# An antibody Fv against a KTSC domain-containing protein

The starting Fv covered a patch of strands and loops, with a helix at its edge, on a KTSC domain-containing protein from an Acidobacteriota bacterium. The structures and binding effects described here may be plausible, but all were computed and none was measured.

Target: MPRAKKRTNRQRVKSSVIATVGYDAGDRRLEVAFHNGRVYAYLDVPASVYEKLVTAESVGKVFNEEVRPHYKAELVEDAVRV

Starting Fv: VH: DVQLQESGPSLVKPSQTLSLTCSVTGDSITSRPWSWIRKFPGNRLEYMGFVSVGGETYYNPSLKSRISITRDTSKNQYYLDLNSVTTEDTATYYCANTNRGYWGQGTLVTVSA VL: DIVLTQSPATLSVTPGNSVSLSCRASQSISRALHWYQQKSHESPRLLIKYASTRVSGIPSRFSGSGSGTDFTLSINSVETEDFGMYFCQQPGEIFDTFGGGTKLEIK

Backbone model:
């Protein structure tokens, strides 16, 4: 059986909603961990969008404007195992 | 195993504060976010809010100025206070962590004169 | 804001027959959709996570399918203990969204 894929390293950000953000440039995969304990991955995200997000004065605002409406999202399944 | 159990009054008068306790066993309340969810008589579910691992609280805008969620880590309990209730707040109240599929048994709270 | 619309509101079935319950999302949620069963006087029971992954201990007659906006819970050969409420849930970035539920009742 395949083992769990390599985890994306995530860093803390200053946001009321977002706890940590990580990026895998090889897969163009942006992972966003929220304070409710869930992780969403945003697919086919350019590195420039990731850099804009993590350098932003308001991470939440950039996320809502530059990430959320433009990139397909998926819930990271390992965070909800029973 | 993790168990959640709601407790509190089953009858509250309009304009009063509805106060409920969730007792958590088998897990530390500081290791996960914990939520309050209610089910109305017509079976509609409403997510009310949660407290994060770090102790920050997040509330459904529909309840914003009326809801308060707090926790007491020494008792491994967290609480719901809902102010200024009306008959429209009659519901079964659940404590929950839906990331794990943990739900309490639910407690029916009736708001009636 | 995501809205989950479940249909039908009530589904009457004779034990032994099979049924399908629908949940539709107002926008694509990929596979971020869970199914719960709730019988009278019981807490909700997680059946299916991530649209199609059956939770350990859930009978194989339950299955889920779909992705994007259209999701289906199927129950093959309904048993008498299956009657009750079924609802879908989208585990959101901050809050959960729930469907209005489908009542499965004996015909």
């Amino acid at each position: 059986m395949p083992r769990a894929k390599k985890r994306t390293n995530r860093q803390r950000v200053k946001s009321s909603v977002i706890a940590t953000v990580g990026y895998d440039a090889g897969d163009r995969r942006l992972e966003v961990a929220f304070h409710n304990g869930r992780v969403y991955a945003y697919l086919d995200v350019p590195a420039s969008v990731y850099e804009k997000l993590v350098t932003a004065e308001s991470v939440g605002k950039v996320f809502n404007e530059e990430v959320r409406p433009h990139y397909k999202a998926e819930l990271v399944e390992d965070a909800v195992r029973v | 195993d993790v168990q959640l159990q709601e407790s509190g009054p089953s009858l509250v008068k309009p304009s009063q504060t509805l106060s409920l306790t969730c007792s958590v066993t088998g897990d530390s309340i500081t290791s996960r976010p914990w939520s309050w969810i209610r089910k109305f008589p017509g079976n509609r579910l409403e997510y009310m809010g949660f407290v994060s691992v770090g102790g920050e609280t997040y509330y459904n805008p529909s309840l914003k100025s009326r809801i308060s969620i707090t926790r007491d880590t020494s008792k491994n309990q967290y609480y719901l206070d809902l102010n200024s209730v009306t008959t429209e707040d009659t519901a079964t109240y659940y404590c929950a962590n839906t990331n794990r599929g943990y739900w309490g048994q639910g407690t029916l709270v009736t708001v009636s004169a | 804001d995501i809205v989950l619309t479940q249909s039908p509101a009530t589904l009457s079935v004779t034990p032994g027959n099979s049924v399908s319950l629908s949940c539709r999302a107002s926008q694509s949620i990929s596979r971020a959709l869970h199914w719960y069963q709730q019988k009278s006087h019981e807490s909700p029971r997680l059946l299916i996570k991530y649209a199609s992954t059956r939770v350990s201990g859930i009978p194989s007659r339950f299955s889920g399918s779909g992705s994007g906006t259209d999701f289906t819970l199927s129950i093959n050969s309904v048993e008498t203990e299956d009657f009750g409420m079924y609802f879908c849930q989208q585990p959101g970035e901050i809050f959960d969204t729930f469907g209005g539920g489908t009542k499965l009742e004996i015909k």

Binder residues carry H: for the heavy chain or L: for the light, and target residues have no prefix. Numbering is sequential along each chain and follows no antibody scheme.

The heavy chain lay mainly against the loop holding H35 and N36. The light chain ran from V17 across F34, R38, Y40 and Y42 to R68, L75 and E77. Each mutant was built on the running best, initially the starting Fv, and compared with it.

## 1. H:N99L

It seemed that H:N99L left predicted affinity far lower. The CDR-H3 asparagine had hydrogen-bonded to R38 and the N36 backbone, which a leucine side chain cannot do. The mutant had no reliable binding pose, possibly for want of those bonds.

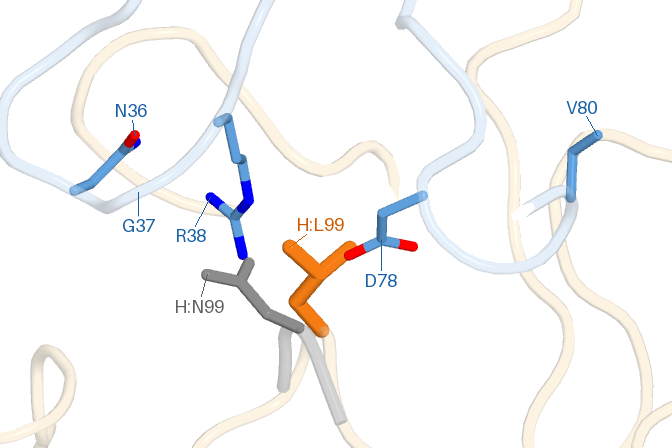
H:N99L near N36, G37 and R38, with the old side chain gray, the new one orange and target residues blue. Each close-up shows one of several predicted models, with close polar atoms joined by dashes; the text counts only contacts that most of the models share.

## 2. H:F50L

With H:F50L, the complex was predicted to form less readily. The CDR-H2 phenylalanine had rested against H35 and N36, and the mutant could not be placed with confidence. A flat ring probably supported this loop better than a smaller, branched side chain.

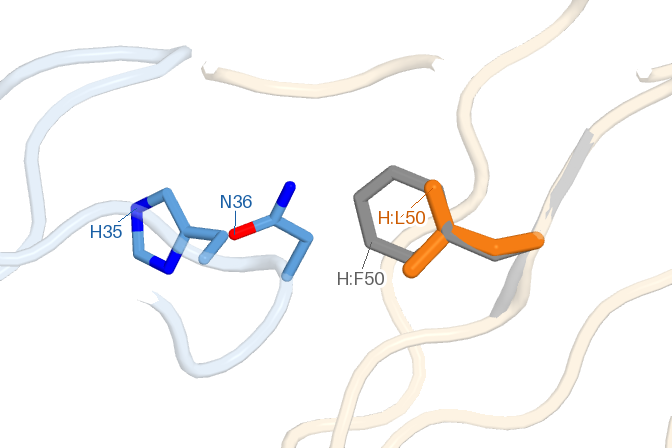
H:F50L beside H35 and N36.

## 3. H:P33A, L:S30A and L:A32G

Together, H:P33A, L:S30A and L:A32G made a stronger predicted binder, which became the running best. In CDR-H1, alanine kept proline's contact with N36. In CDR-L1, L:A30 only grazed E74, much as serine had, and L:G32 loosened the contact with L75. The heavy chain newly reached V80 and V82. Smaller side chains may have let the Fv settle differently, but no single substitution could be credited.

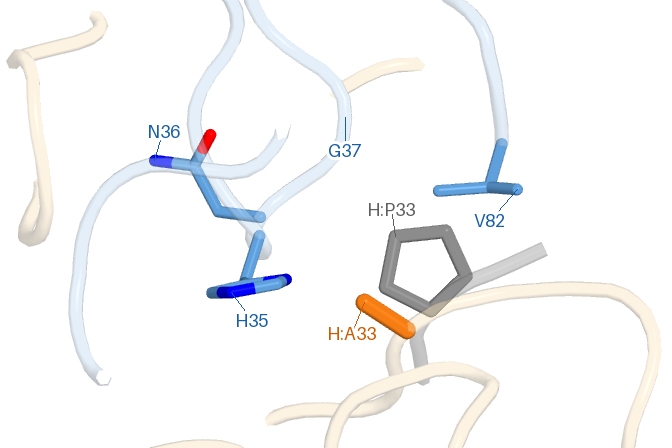
H:P33A with H35, N36, G37 and V82.

## 4. L:I94L

L:I94L pushed predicted binding downward. Like isoleucine, the CDR-L3 leucine touched V17 and bonded to N36 through its backbone. The pose shifted, however, giving up the V82 contacts and the bond from H:Y58 to S16 while gaining others at H35, R38 and E77. The local contacts did not explain the decline.

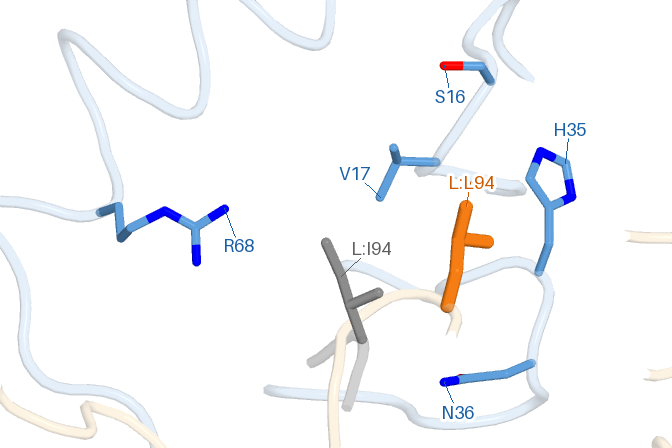
L:I94L near V17, H35 and N36.

## 5. L:F95K

L:F95K appeared to leave predicted affinity higher, and it was carried forward. The CDR-L3 phenylalanine had only brushed R38, and lysine was similarly distant from N36 and R38. H:S52 gained contact with H35, while the V82 contacts and the bond from H:Y58 to S16 disappeared. The benefit may have been indirect, through the shape of the loop.

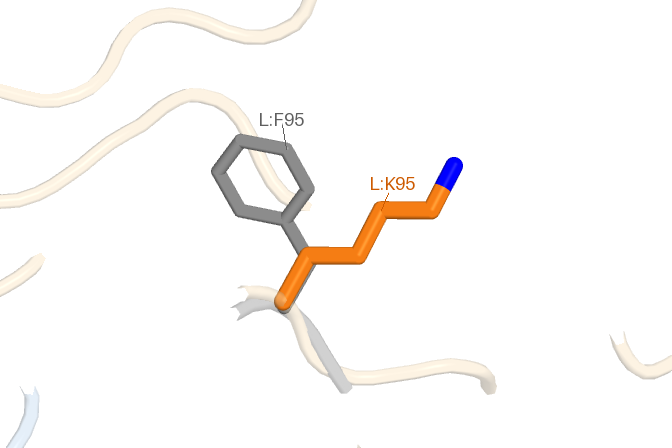
L:F95K, with no target residue close enough to be drawn.

## 6. H:E56N and L:E93L

With H:E56N and L:E93L, the complex was expected to form far less readily. H:56, in CDR-H2, was marginal before and after. In CDR-L3, L:E93 had formed a salt bridge with R68 and a hydrogen bond with Y42. Leucine kept the contacts with F34 and Y40 and reached F63, but lost both polar links. That was the likelier cause, although it was not isolated.

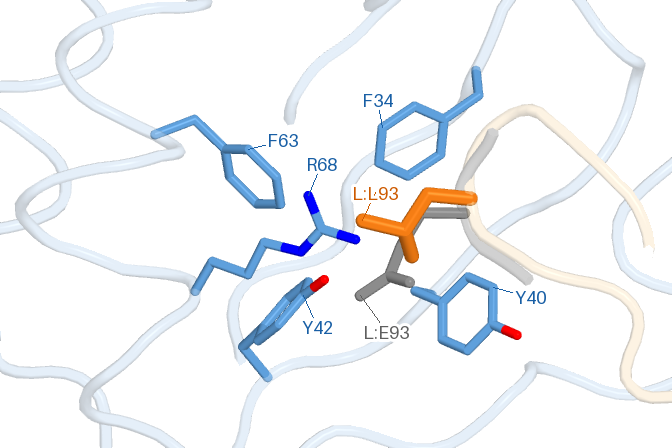
L:E93L among F34, Y40, Y42, F63 and R68.

## 7. H:E56D and L:I94L

H:E56D with L:I94L gave a stronger binder in the model, and the pair joined the running best. The shorter aspartate settled against S16, which glutamate had only skimmed. Leucine lost the backbone bond to N36 but touched F34 as well as V17, perhaps fitting that hydrophobic spot better. The contrast with mutant 4 suggested that its value depended on other binder residues, such as the adjacent L:K95.

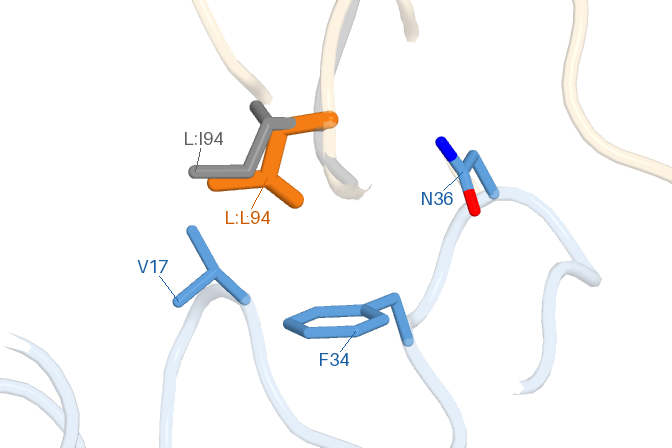
L:I94L with V17, F34 and N36.

## 8. H:F50L

On this background, H:F50L pushed predicted binding sharply downward. Leucine still met N36 but no longer reached H35. H:D56 also left S16, and new contacts between L:L94 and N36 evidently did not compensate. This strengthened the case for a ring that spanned both loop residues.

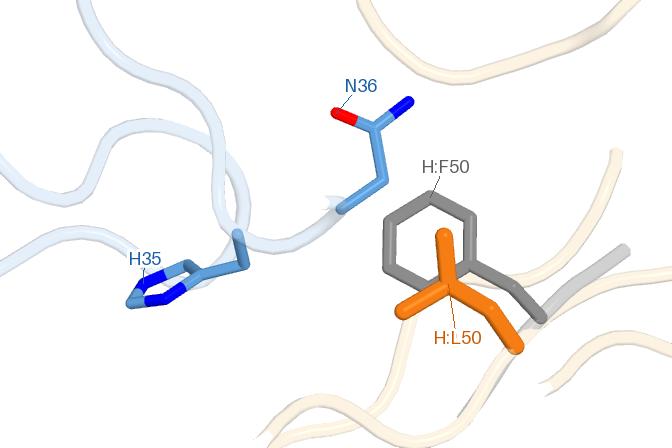
H:F50L next to H35 and N36.

## 9. L:G32Y, L:Y50N and L:G92W

L:G32Y, L:Y50N and L:G92W seemed to leave computed affinity lower. In CDR-L2, L:Y50 had covered L75 and E77 and bonded to the D78 backbone, whereas asparagine held no lasting contact. The Fv adopted a different pose, with the new aromatics around A47 and E51 and without the backbone bond from L:92 to R38. Large rings replacing glycines may not have fitted the original site.

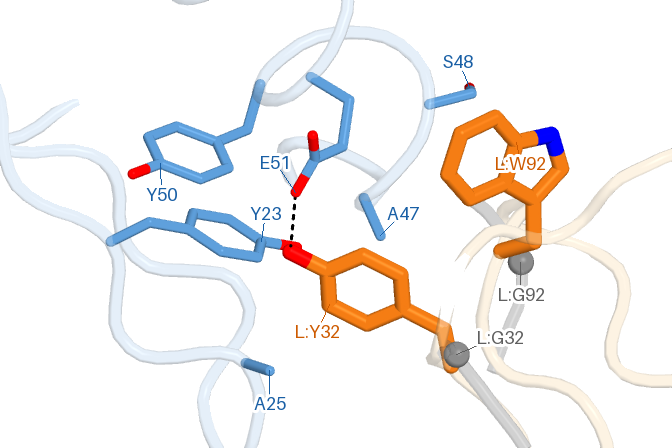
L:G92W and L:G32Y near A47, S48 and E51, with the old binder laid onto the new pose.

## 10. L:Q90I, L:E93F and L:L94Y

After L:Q90I, L:E93F and L:L94Y, the complex was predicted to form much less readily, and no trustworthy pose emerged. These CDR-L3 substitutions removed the glutamine that bonded to Y40 and the glutamate that held Y42 and R68, while adding bulk beside V17. Losing polar partners was a plausible cause, though the effects could not be separated.

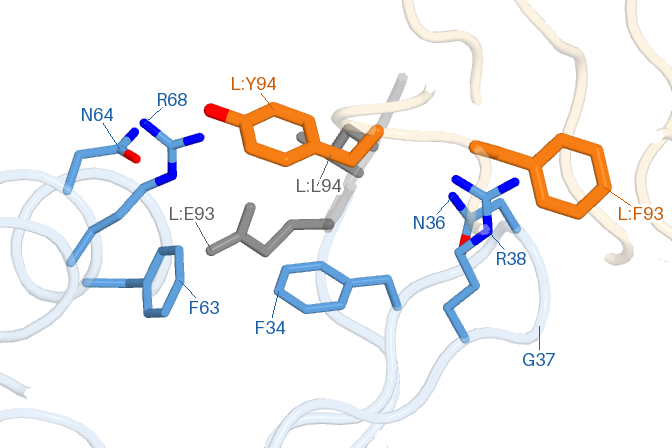
L:E93F and L:L94Y near F34, F63 and R68, with the mutant laid onto the earlier pose.

## 11. H:N99G and L:L94V

H:N99G and L:L94V left the Fv a far weaker predicted binder. Valine preserved the contacts with V17 and F34, but glycine lost asparagine's bonds to N36 and R38. The salt bridge from L:R31 to E77 also went, and H:R32 came close to the like-charged R81. Taken with mutant 1, this pointed to the missing asparagine.

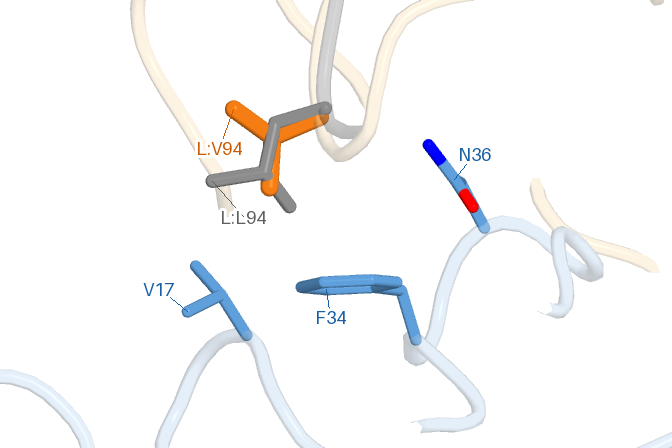
L:L94V with V17, F34 and N36.

## 12. L:A30Y

L:A30Y moved predicted binding essentially nowhere and was not kept. Alanine by now lay against E74, and tyrosine did the same without finding another partner. This edge position seemed to tolerate bulk without rewarding it.

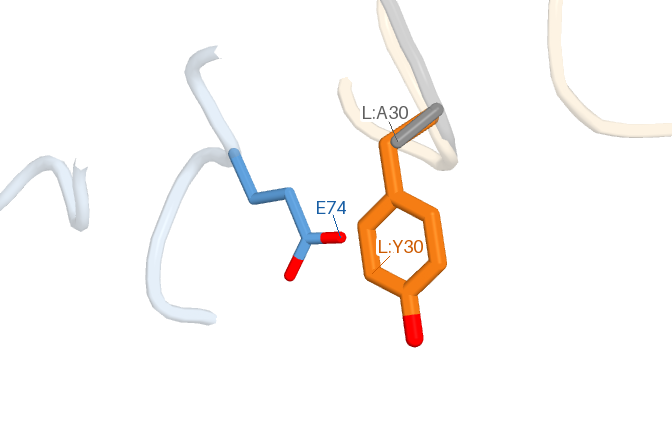
L:A30Y beside E74.

## 13. H:D56E, L:Y50F and L:L94Y

H:D56E, L:Y50F and L:L94Y appeared to leave modelled affinity lower. Glutamate traded S16 for H35. Phenylalanine still covered L75 and E77 but lacked the hydroxyl to bond with the D78 backbone. L:Y94 kept V17 and F34, extended to F63 and R68, and hydrogen-bonded to N64. Either the lost hydroxyl or crowding by the new tyrosine might have outweighed these additions.

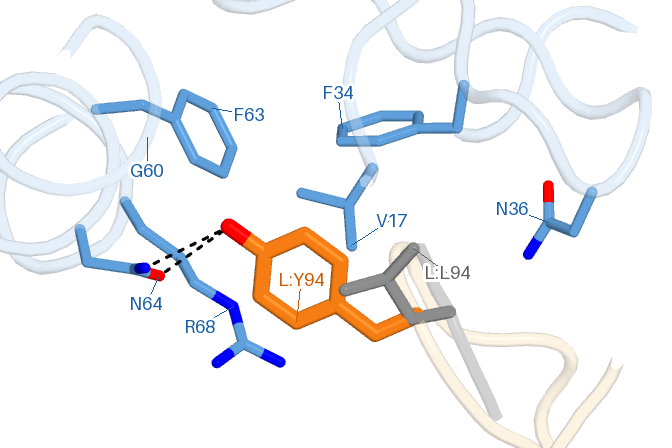
L:L94Y among V17, F34, F63, N64 and R68.

## 14. H:D56E

With H:D56E alone, the complex was predicted to form about as readily, so the running best kept aspartate. Glutamate touched H35 as well as S16, to no evident benefit. This suggested that the leucine had supplied most of mutant 7's gain, and that the light-chain substitutions lay behind mutant 13's decline.

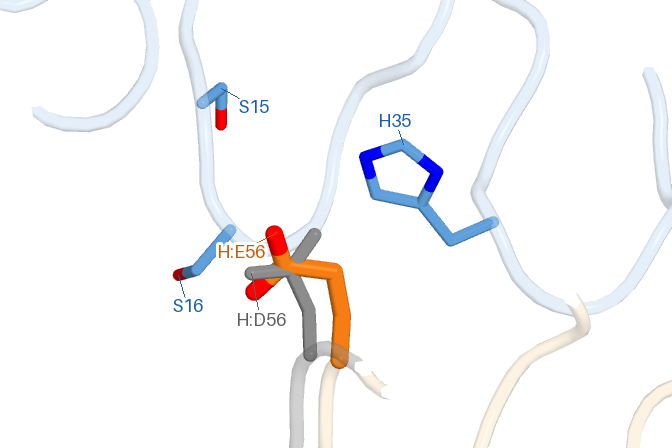
H:D56E near S15, S16 and H35.

## 15. L:G92E

L:G92E made the Fv a much weaker binder in the prediction. The CDR-L3 glycine had bonded to R38 through its backbone. Glutamate formed a salt bridge with R38 instead, but the pose shifted. As with tryptophan in mutant 9, the loop may have lacked room for a side chain, even one of complementary charge.

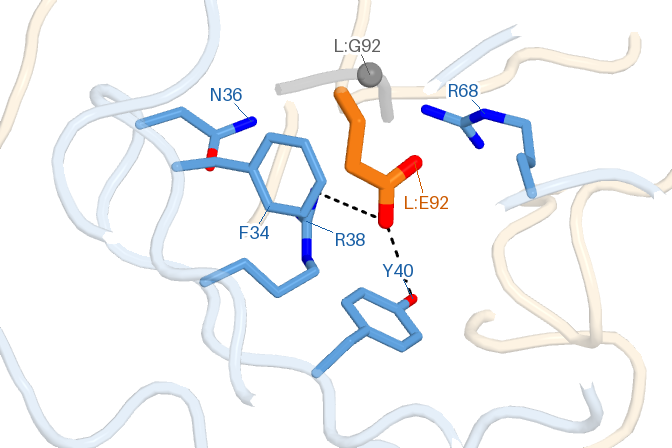
L:G92E near N36, R38 and Y40, with the old binder laid onto the new pose.

## 16. H:F50L, H:N99T and L:K49H

H:F50L, H:N99T and L:K49H drove predicted binding steeply downward, leaving no dependable pose. The mutant lacked the ring against H35, the amide that bonded to N36 and R38, and the framework lysine that by then paired with D78. Since H:F50L alone had been harmful, little could be concluded about threonine or histidine.

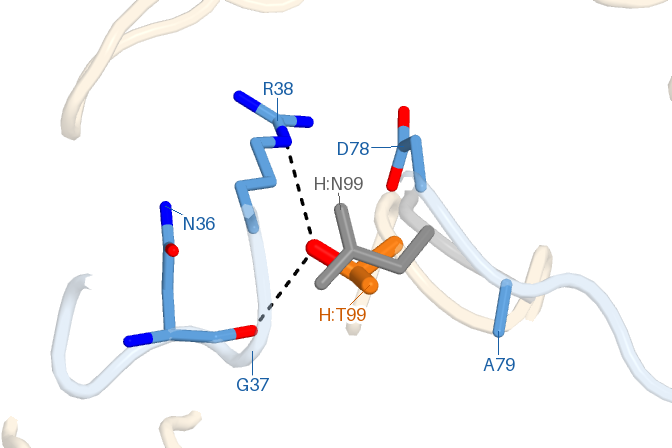
H:N99T near N36, R38 and D78.

## 17. H:F50Y and L:K49I

It seemed that H:F50Y and L:K49I left predicted affinity lower. Tyrosine kept the N36 contact but lost H35, as leucine had, so a ring alone was apparently insufficient. Isoleucine exchanged the D78 salt bridge for a nonpolar contact with V80. Either change could have been responsible.

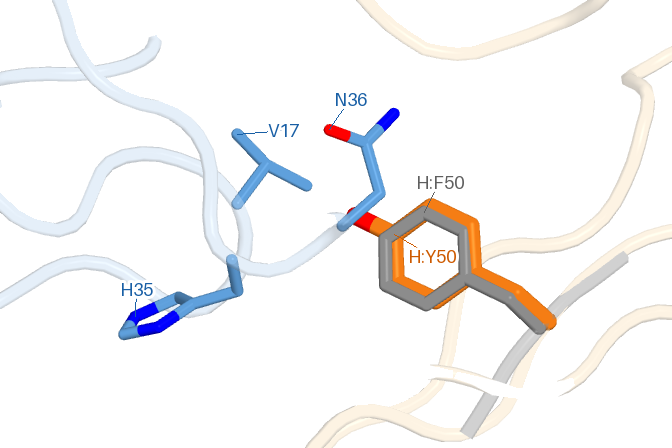
H:F50Y with V17, H35 and N36.

## The final design and the target's preferences

Mutant 7 was the overall best, with a confidently modelled interface and far better predicted binding than the start. It carried H:P33A, H:E56D, L:S30A, L:A32G, L:I94L and L:F95K.

Final Fv: VH: DVQLQESGPSLVKPSQTLSLTCSVTGDSITSRAWSWIRKFPGNRLEYMGFVSVGGDTYYNPSLKSRISITRDTSKNQYYLDLNSVTTEDTATYYCANTNRGYWGQGTLVTVSA VL: DIVLTQSPATLSVTPGNSVSLSCRASQSIARGLHWYQQKSHESPRLLIKYASTRVSGIPSRFSGSGSGTDFTLSINSVETEDFGMYFCQQPGELKDTFGGGTKLEIK

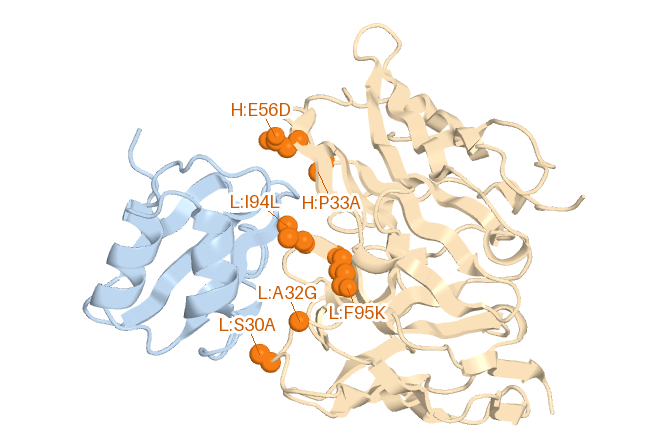
The final complex, with the target pale blue, the binder pale orange and side chains that differ from the start as orange spheres.

The predictions favored a polar core around N36, R38 and Y40. Asparagine at H:99 and glycine at L:92 had direct support, while H:T98, L:Q90, L:P91 and L:D96 completed the network without being tested singly. Phenylalanine at H:50 suited H35 and N36, and glutamate at L:93 appeared to suit Y42 and R68.

Around that core, the predictions favored leucine at L:94 against V17 and F34, in a design that also held L:K95. Less certainly, they favored tyrosine at L:50 over L75 and E77, and positive charges at L:31 and L:49 for E77 and D78. H:56 accepted either acid, and L:30 either alanine or tyrosine. The changes to avoid were replacing hydrogen-bonding side chains with hydrophobic ones, shrinking H:F50 and adding bulk at L:92, even when the substitution offered new contacts.